Biochemist: What is the starting design, and how does it sit?

Structural biologist: It is a nanobody against a bacterial methyltransferase type 11 domain-containing protein.

Target: MHIKVGGYFLFNIEHPTFTAGVNEDWIYDENGKPKYWPIDNYYYTGERETNFLGQRVIKQHHTLTQILNPLIKCGFQIEAIEEAMPSADMMGMPGMCHEMRRPMMLLVKVKKV

Starting nanobody: QVQLVESGGGLVQAGGSLRLSCTASGRALYKYFLAWFRQAPGKERDRVSAILWLTGKTWYHDSVKGRFTISRDNAKNTVYLQMNSLKPEDTAVYYCAALTAISLDGPDEPDYWGQGTQVTVSS

Predicted structure:
């Protein structure tokens, strides 16, 4: 992808606190409600194995440094970041209220300089 | 792993309205921008609108601002494009697409495409 000087680019990725989640899942209380989101091995980056609907899924974990600093070094200016929250209409979906307890997504706006 | 199915295209008179629908299925829809592209005969595909699924934030091409509205229904996994005040130059095949990134000033490279739905605006 070739972005011209002065061009803007937005990308949306899973937040490092989400990808560092153990099994990408909550710790649950005795009633099956989310208790807390455990983060471990944050600095051990690369492939992580998670379980999604009974299937093993390989996902990537990278630190905030590993996401943002290369953009600067490659000639982008970071214009804005957003630790994106579910919209009000998403909050009515089952389980979505728990996404207010840690960021799931990181939205980044960059400018080619 | 994302599948997109468009509907709602058809023939309409200039000044009329149509609503396109795109039903998405697949894993982790919250990661994506959902976008409408269009391709007129002999032209390249251009993005006309996008919505970020998780936040509901929207973007529009200048040529459609004020006339087209993108929206979504989370319960139905469906994105809509309401097209009002249609002009003959809006005639195109309209495609639904899913992307993890969008360029405000240049071309996009969607991860997934729908099959497209024809919109024809007669004068």
């Amino acid at each position: 992808m070739h972005i011209k000087v002065g061009g803007y680019f937005l990308f949306n990725i899973e937040h490092p606190t989400f990808t560092a989640g153990v099994n990408e899942d909550w710790i649950y209380d005795e009633n099956g409600k989310p208790k807390y989101w455990p983060i471990d091995n944050y600095y051990y980056t690369g492939e992580r194995e998670t379980n999604f609907l009974g299937q093993r899924v390989i996902k990537q974990h990278h630190t905030l440094t590993q996401i943002l600093n290369p953009l600067i070094k490659c000639g982008f200016q970071i214009e804005a970041i957003e630790e994106a929250m579910p919209s009000a209409d998403m909050m009515g979906m089952p389980g979505m209220c728990h996404e207010m307890r840690r960021p799931m997504m990181l939205l980044v706006k960059v400018k080619k300089v | 792993q994302v599948q997109l199915v468009e509907s709602g295209g058809g023939l309409v008179q200039a000044g009329g309205s149509l609503r396109l629908s795109c039903t998405a299925s697949g894993r982790a829809l919250y990661k994506y921008f959902l976008a409408w592209f269009r391709q007129a005969p002999g032209k390249e595909r251009d993005r006309v609108s996008a919505i970020l699924w998780l936040t509901g934030k929207t973007w529009y091409h200048d040529s459609v601002k004020g006339r087209f509205t993108i929206s979504r229904d989370n319960a139905k996994n469906t994105v809509y494009l309401q097209m009002n005040s249609l002009k003959p130059e809006d005639t195109a095949v309209y495609y639904c697409a899913a992307l993890t990134a969008i360029s405000l000033d240049g071309p996009d490279e969607p991860d997934y495409w729908g099959q497209g739905t024809q919109v024809t605006v007669s004068s």

Numbering runs sequentially along each chain. Every structure and binding outcome here is predicted, and none is measured. CDR3 pairs backbone to backbone with the target's Y8–N12 strand, CDR1 and CDR2 cover a hydrophobic patch around target M105, and framework R72 and N74 reach target D89. This is our initial reference.

Biochemist: What does L52→F/I102→V do?

Structural biologist: Binder L52 rests on target N12 and L107, and I102 bonds to the target's L10 backbone. Predicted affinity falls sharply. The phenylalanine trades N12 for target A84 and M105, and valine loses the backbone bond, so the ring may be disturbing the fit.

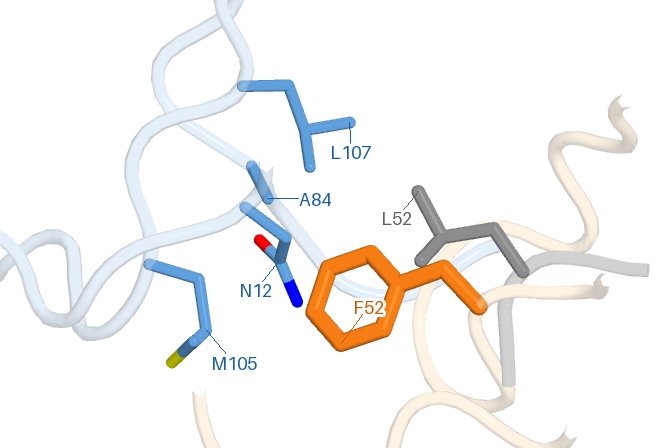
L52→F near target N12, A84, M105 and L107, with the old side chain gray, the new orange and target residues blue. Dashes in these pictures mark polar contacts in a single prediction; a bond that most other predictions lack is treated as absent in the text.

Biochemist: And R27→K/F33→L?

Structural biologist: R27 touches target F52, while F33 lies on target L10 and N12. The pair is predicted to be very harmful. Neither replacement keeps a firm contact and the nanobody shifts, perhaps for want of the ring's broad surface.

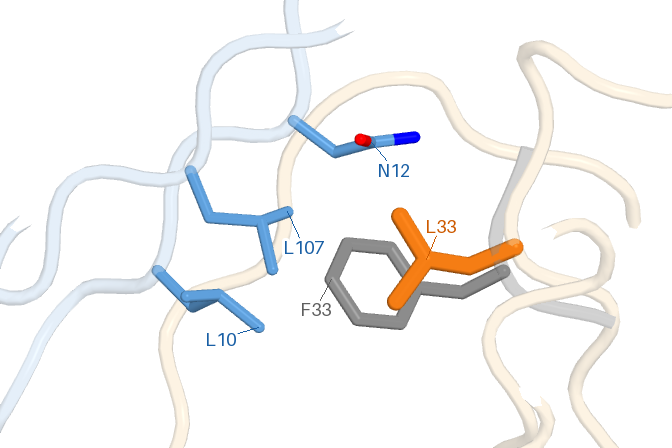
F33→L with target L10, N12 and L107.

Biochemist: What about L52→I/L54→Y?

Structural biologist: L52 bridges target N12 and L107; L54 sits among target A84, P86, M104 and M105, bonding to the S87 backbone. Predicted affinity falls. Tyrosine adds target M85, M90 and a hydrogen bond to E99, but isoleucine loses N12. Its branching may cost more than the ring gains.

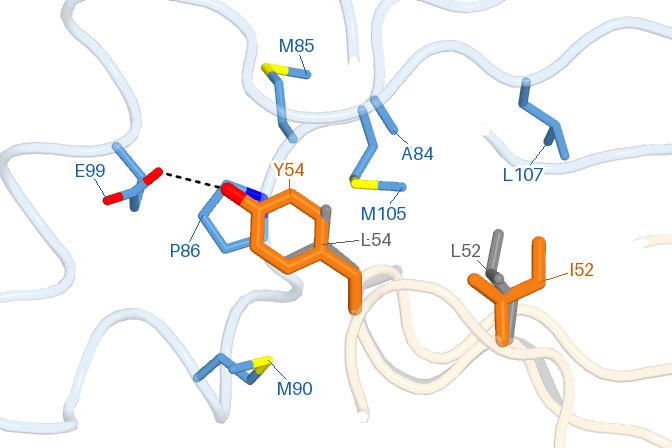
L52→I/L54→Y with target A84, M85, P86, M90, E99, M105 and L107.

Biochemist: How does L52→Y/L104→T fare?

Structural biologist: Besides L52, this replaces L104, which lies against target Y8 and L10 and bonds to the Y8 backbone. It is predicted to destabilize the complex. Tyrosine keeps both contacts at 52. Threonine adds a hydrogen bond but leaves L10, and CDR1 loses packing, suggesting poorer hydrophobic cover.

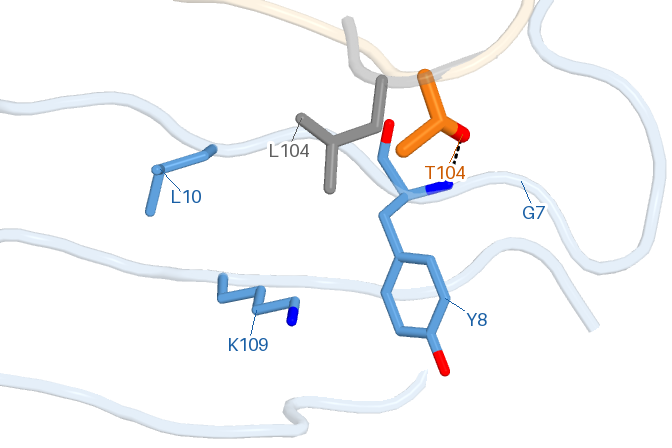
L104→T with target G7, Y8 and L10.

Biochemist: Y30→G/L104→I?

Structural biologist: Y30 hydrogen-bonds to target E14 and covers M104 and M105; L104 spans target Y8 and L10. Here predicted affinity falls. Isoleucine keeps only Y8, glycine offers almost nothing, and binder L54 loses both methionines, as though Y30 supports its neighbor.

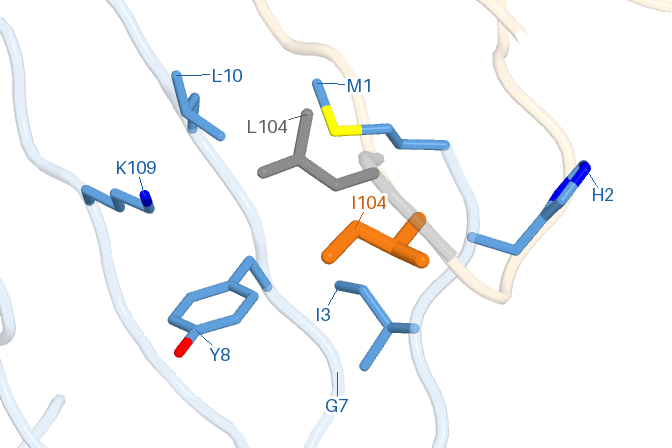
L104→I with target G7, Y8 and L10.

Biochemist: What happens with K31→R/F33→I?

Structural biologist: K31 leans on target M105 and bonds through its backbone to N12, which F33 touches along with L10. The complex is predicted to be strongly destabilized. Arginine gains a salt bridge to target E14 but approaches the positive target K59, while isoleucine loses L10. Repulsion and lost packing could both contribute.

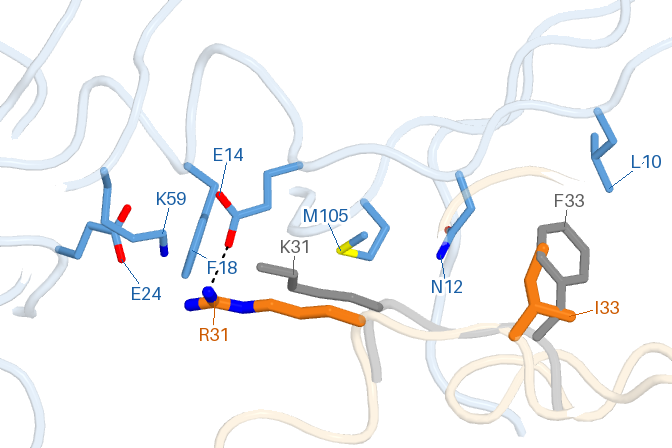
K31→R/F33→I with target L10, N12, E14, K59 and M105.

Biochemist: And I102→L/S103→Q?

Structural biologist: I102 holds target L10 by its backbone, and S103 only grazes target Y8 and F9. These changes are predicted to be harmless. Leucine keeps the bond, probably the essential part, and added packing on target L10 and I3 brings no clear gain. The reference stays.

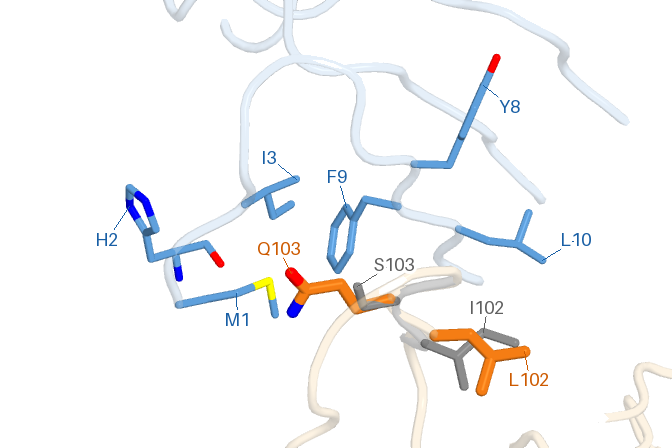
I102→L/S103→Q with target I3, Y8, F9 and L10.

Biochemist: What does L54→Q/I102→V give?

Structural biologist: L54 occupies the hydrophobic patch, and I102 pairs with target L10. Predicted affinity falls. Valine keeps that pairing, but glutamine loses target P86, M104 and the S87 bond. A polar amide likely suits this greasy site poorly.

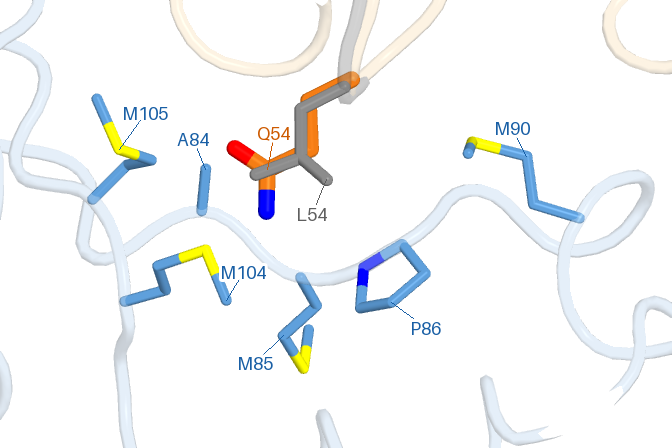
L54→Q with target A84, P86, M104 and M105.

Biochemist: How about F33→E/L104→I?

Structural biologist: Both original residues press on target L10. The design is predicted to be harmful. The nanobody shifts, carrying isoleucine over to target I13, H62 and I67. Since L104→I stays on the strand in its earlier design, the charge at 33 is the likelier cause.

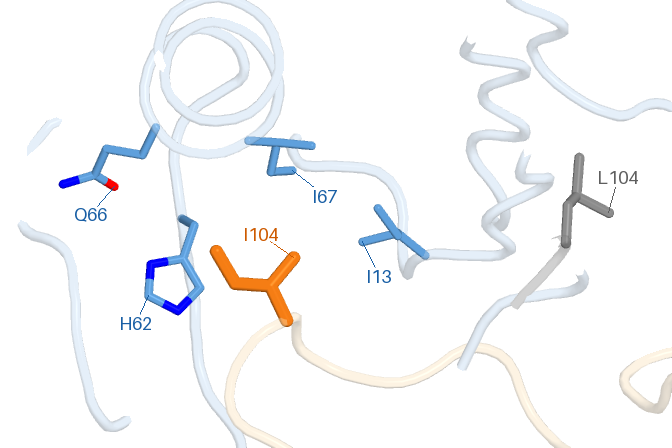
L104→I near target I13, H62, Q66 and I67, with the old binder laid onto the new pose.

Biochemist: L54→F/E109→D?

Structural biologist: L54 lies by target P86 and M105, and E109 touches target M1. Predicted affinity holds steady. Aspartate keeps M1, and phenylalanine adds target M85 and M90. The site seems to have room for a ring, though the reference is unchanged.

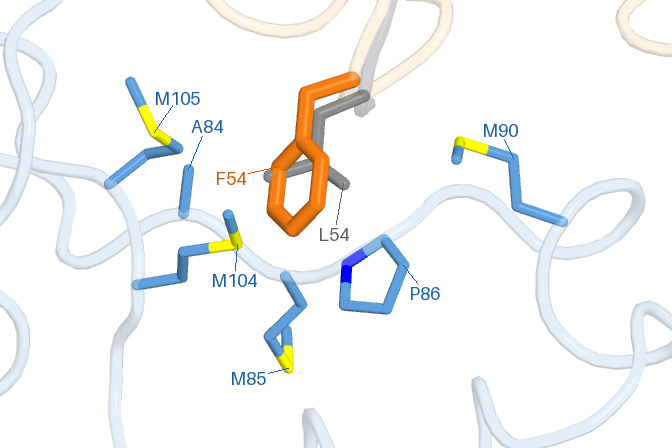
L54→F with target A84, M85, P86, M90, M104 and M105.

Biochemist: What about Y30→P/I102→E?

Structural biologist: Y30 engages target E14, M104 and M105, while I102 bonds to target L10. There is a large fall in predicted affinity. The pose shifts, proline hardly reaches the target, and glutamate's backbone pairs with E14 instead. Binder T100 also loses target N12, so the strand pairing appears to slip.

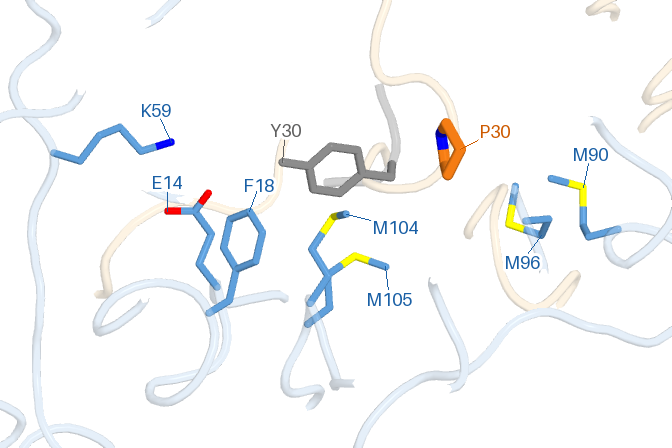
Y30→P with target E14, M96, M104 and M105.

Biochemist: And G56→S/I102→M?

Structural biologist: G56 merely brushes target S87, and I102 makes its L10 bond. Together they are predicted to be harmless, leaving the reference in place. Serine stays peripheral and methionine preserves the bond, which probably explains the tolerance.

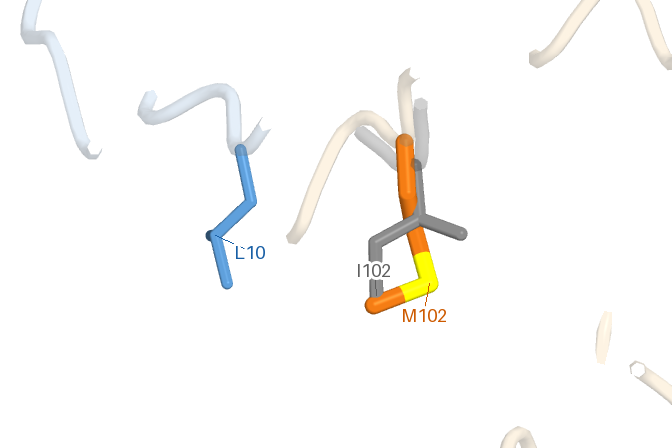
I102→M with target L10.

Biochemist: How does Y30→T/I102→S do?

Structural biologist: Again Y30 starts on target E14 and the methionines, and I102 on the strand. Predicted affinity falls steeply. Serine keeps the backbone bond, but threonine only skims the patch and binder L54 loses target M104. Two small polar residues may leave too little hydrophobic bulk.

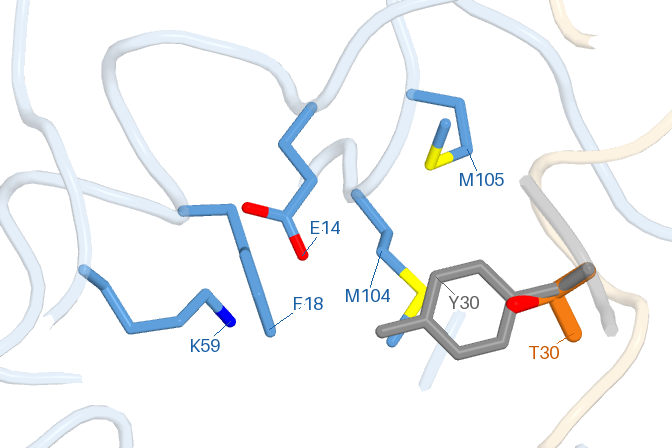
Y30→T with target E14, M104 and M105.

Biochemist: What does L54→W/W59→F do?

Structural biologist: L54 contacts target A84, P86, M104 and M105, and W59 rests on target L10. Predicted affinity rises, and this design becomes the reference. Tryptophan keeps those contacts, adds target M85, M90, M96 and E99, and hydrogen-bonds to the A84 backbone. Phenylalanine retains L10. The indole plausibly drives the gain by filling the pocket, though neither change is isolated.

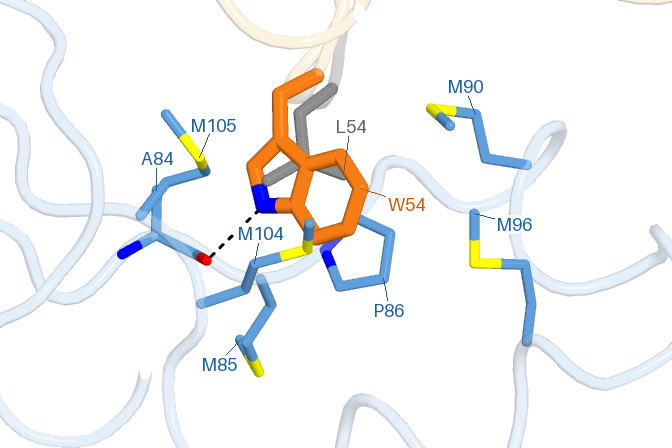
L54→W with target A84, M85, P86, M90, M96, M104 and M105.

Biochemist: From there, L52→V/G56→E?

Structural biologist: L52 touches target N12 and L107, and G56 sits near target S87. This is predicted to destabilize the complex. Valine seems too short to reach L107. Glutamate brings negative charge close to target D89, which loses its hydrogen bond with binder N74.

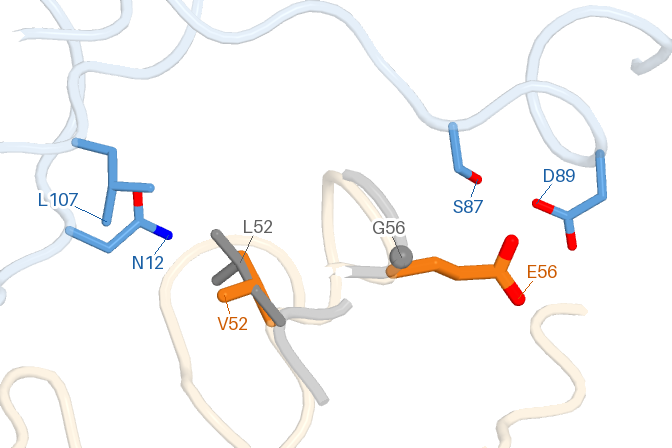
L52→V/G56→E with target N12, S87, D89 and L107.

Biochemist: And W54→M/S103→A?

Structural biologist: W54 fills the pocket, and S103 now rests on target F9. The changes are predicted to be harmful. Methionine keeps only target P86, M105 and the S87 bond, and alanine scarcely meets F9. A slim chain probably cannot replace the indole's surface or its hydrogen bond.

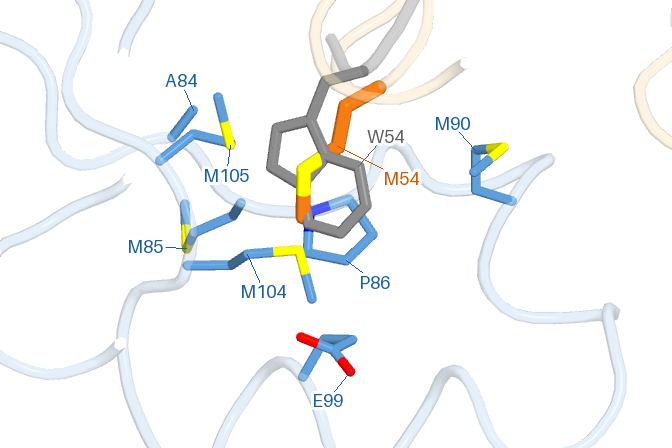
W54→M with target A84, M85, P86, M90, E99, M104 and M105.

Biochemist: What about Y30→L/L104→F?

Structural biologist: In this reference Y30 covers target M104 and M105 without the E14 bond, and L104 lies on target Y8 and L10. The pair is predicted to be helpful and becomes the new reference. Leucine touches the patch only lightly, while phenylalanine keeps Y8 and its backbone bond but loses L10. The contacts do not explain the gain.

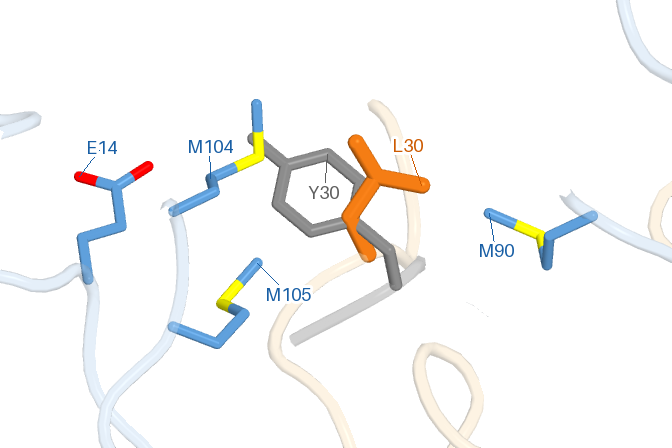
Y30→L with target E14, M90, M104 and M105.

Biochemist: And L52→P/I102→V?

Structural biologist: L52 still meets target N12 and L107, and I102 the L10 backbone. Predicted affinity falls a long way. Valine keeps the bond and packs on L10, but proline makes no lasting contact and may distort CDR2.

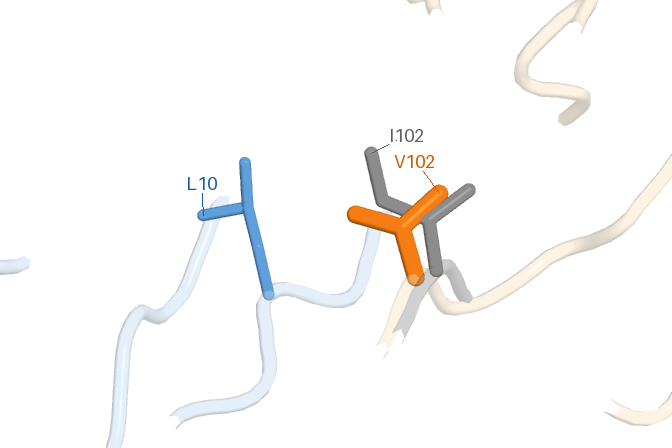
I102→V with target L10.

Biochemist: Which design comes out best overall?

Structural biologist: The one carrying Y30→L/L54→W/W59→F/L104→F. Its predicted affinity is above the start's, and its interface is confidently modelled.

Final nanobody: QVQLVESGGGLVQAGGSLRLSCTASGRALLKYFLAWFRQAPGKERDRVSAILWWTGKTFYHDSVKGRFTISRDNAKNTVYLQMNSLKPEDTAVYYCAALTAISFDGPDEPDYWGQGTQVTVSS

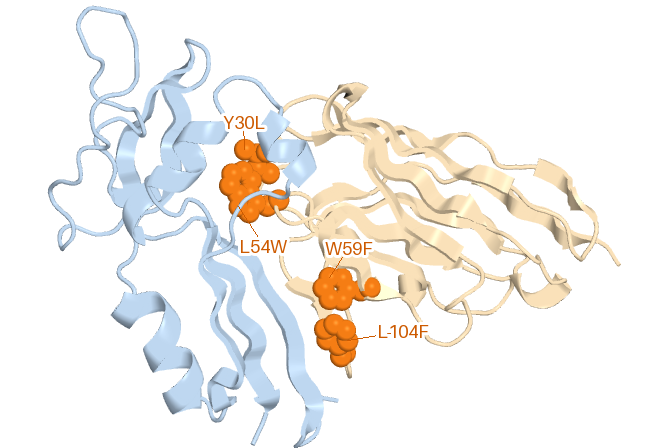
The final complex, target pale blue and binder pale orange, with side chains that differ from the start as orange spheres.

Biochemist: So what does this target want from a binder?

Structural biologist: The predictions favor CDR3 positions 100, 102 and 104 pairing with the backbone of target N12, L10 and Y8, with isoleucine, leucine or methionine at 102 and phenylalanine at 104. They favor tryptophan at 54 in the methionine-rich pocket, leucine at 52 against target L107, and aromatic rings at 33 and 59 over target L10. Position 30 does best with leucine, alongside F104. Binder K31 stays on target N12 and M105, K57 forms a salt bridge with target E82, and R72 and N74 hold target D89.

They disfavor replacing L52 or F33, putting glycine, proline or threonine at 30, using glutamine or methionine at 54, and placing like charges near target D89 or K59. Since the changes all come in pairs, each single-position preference remains an inference.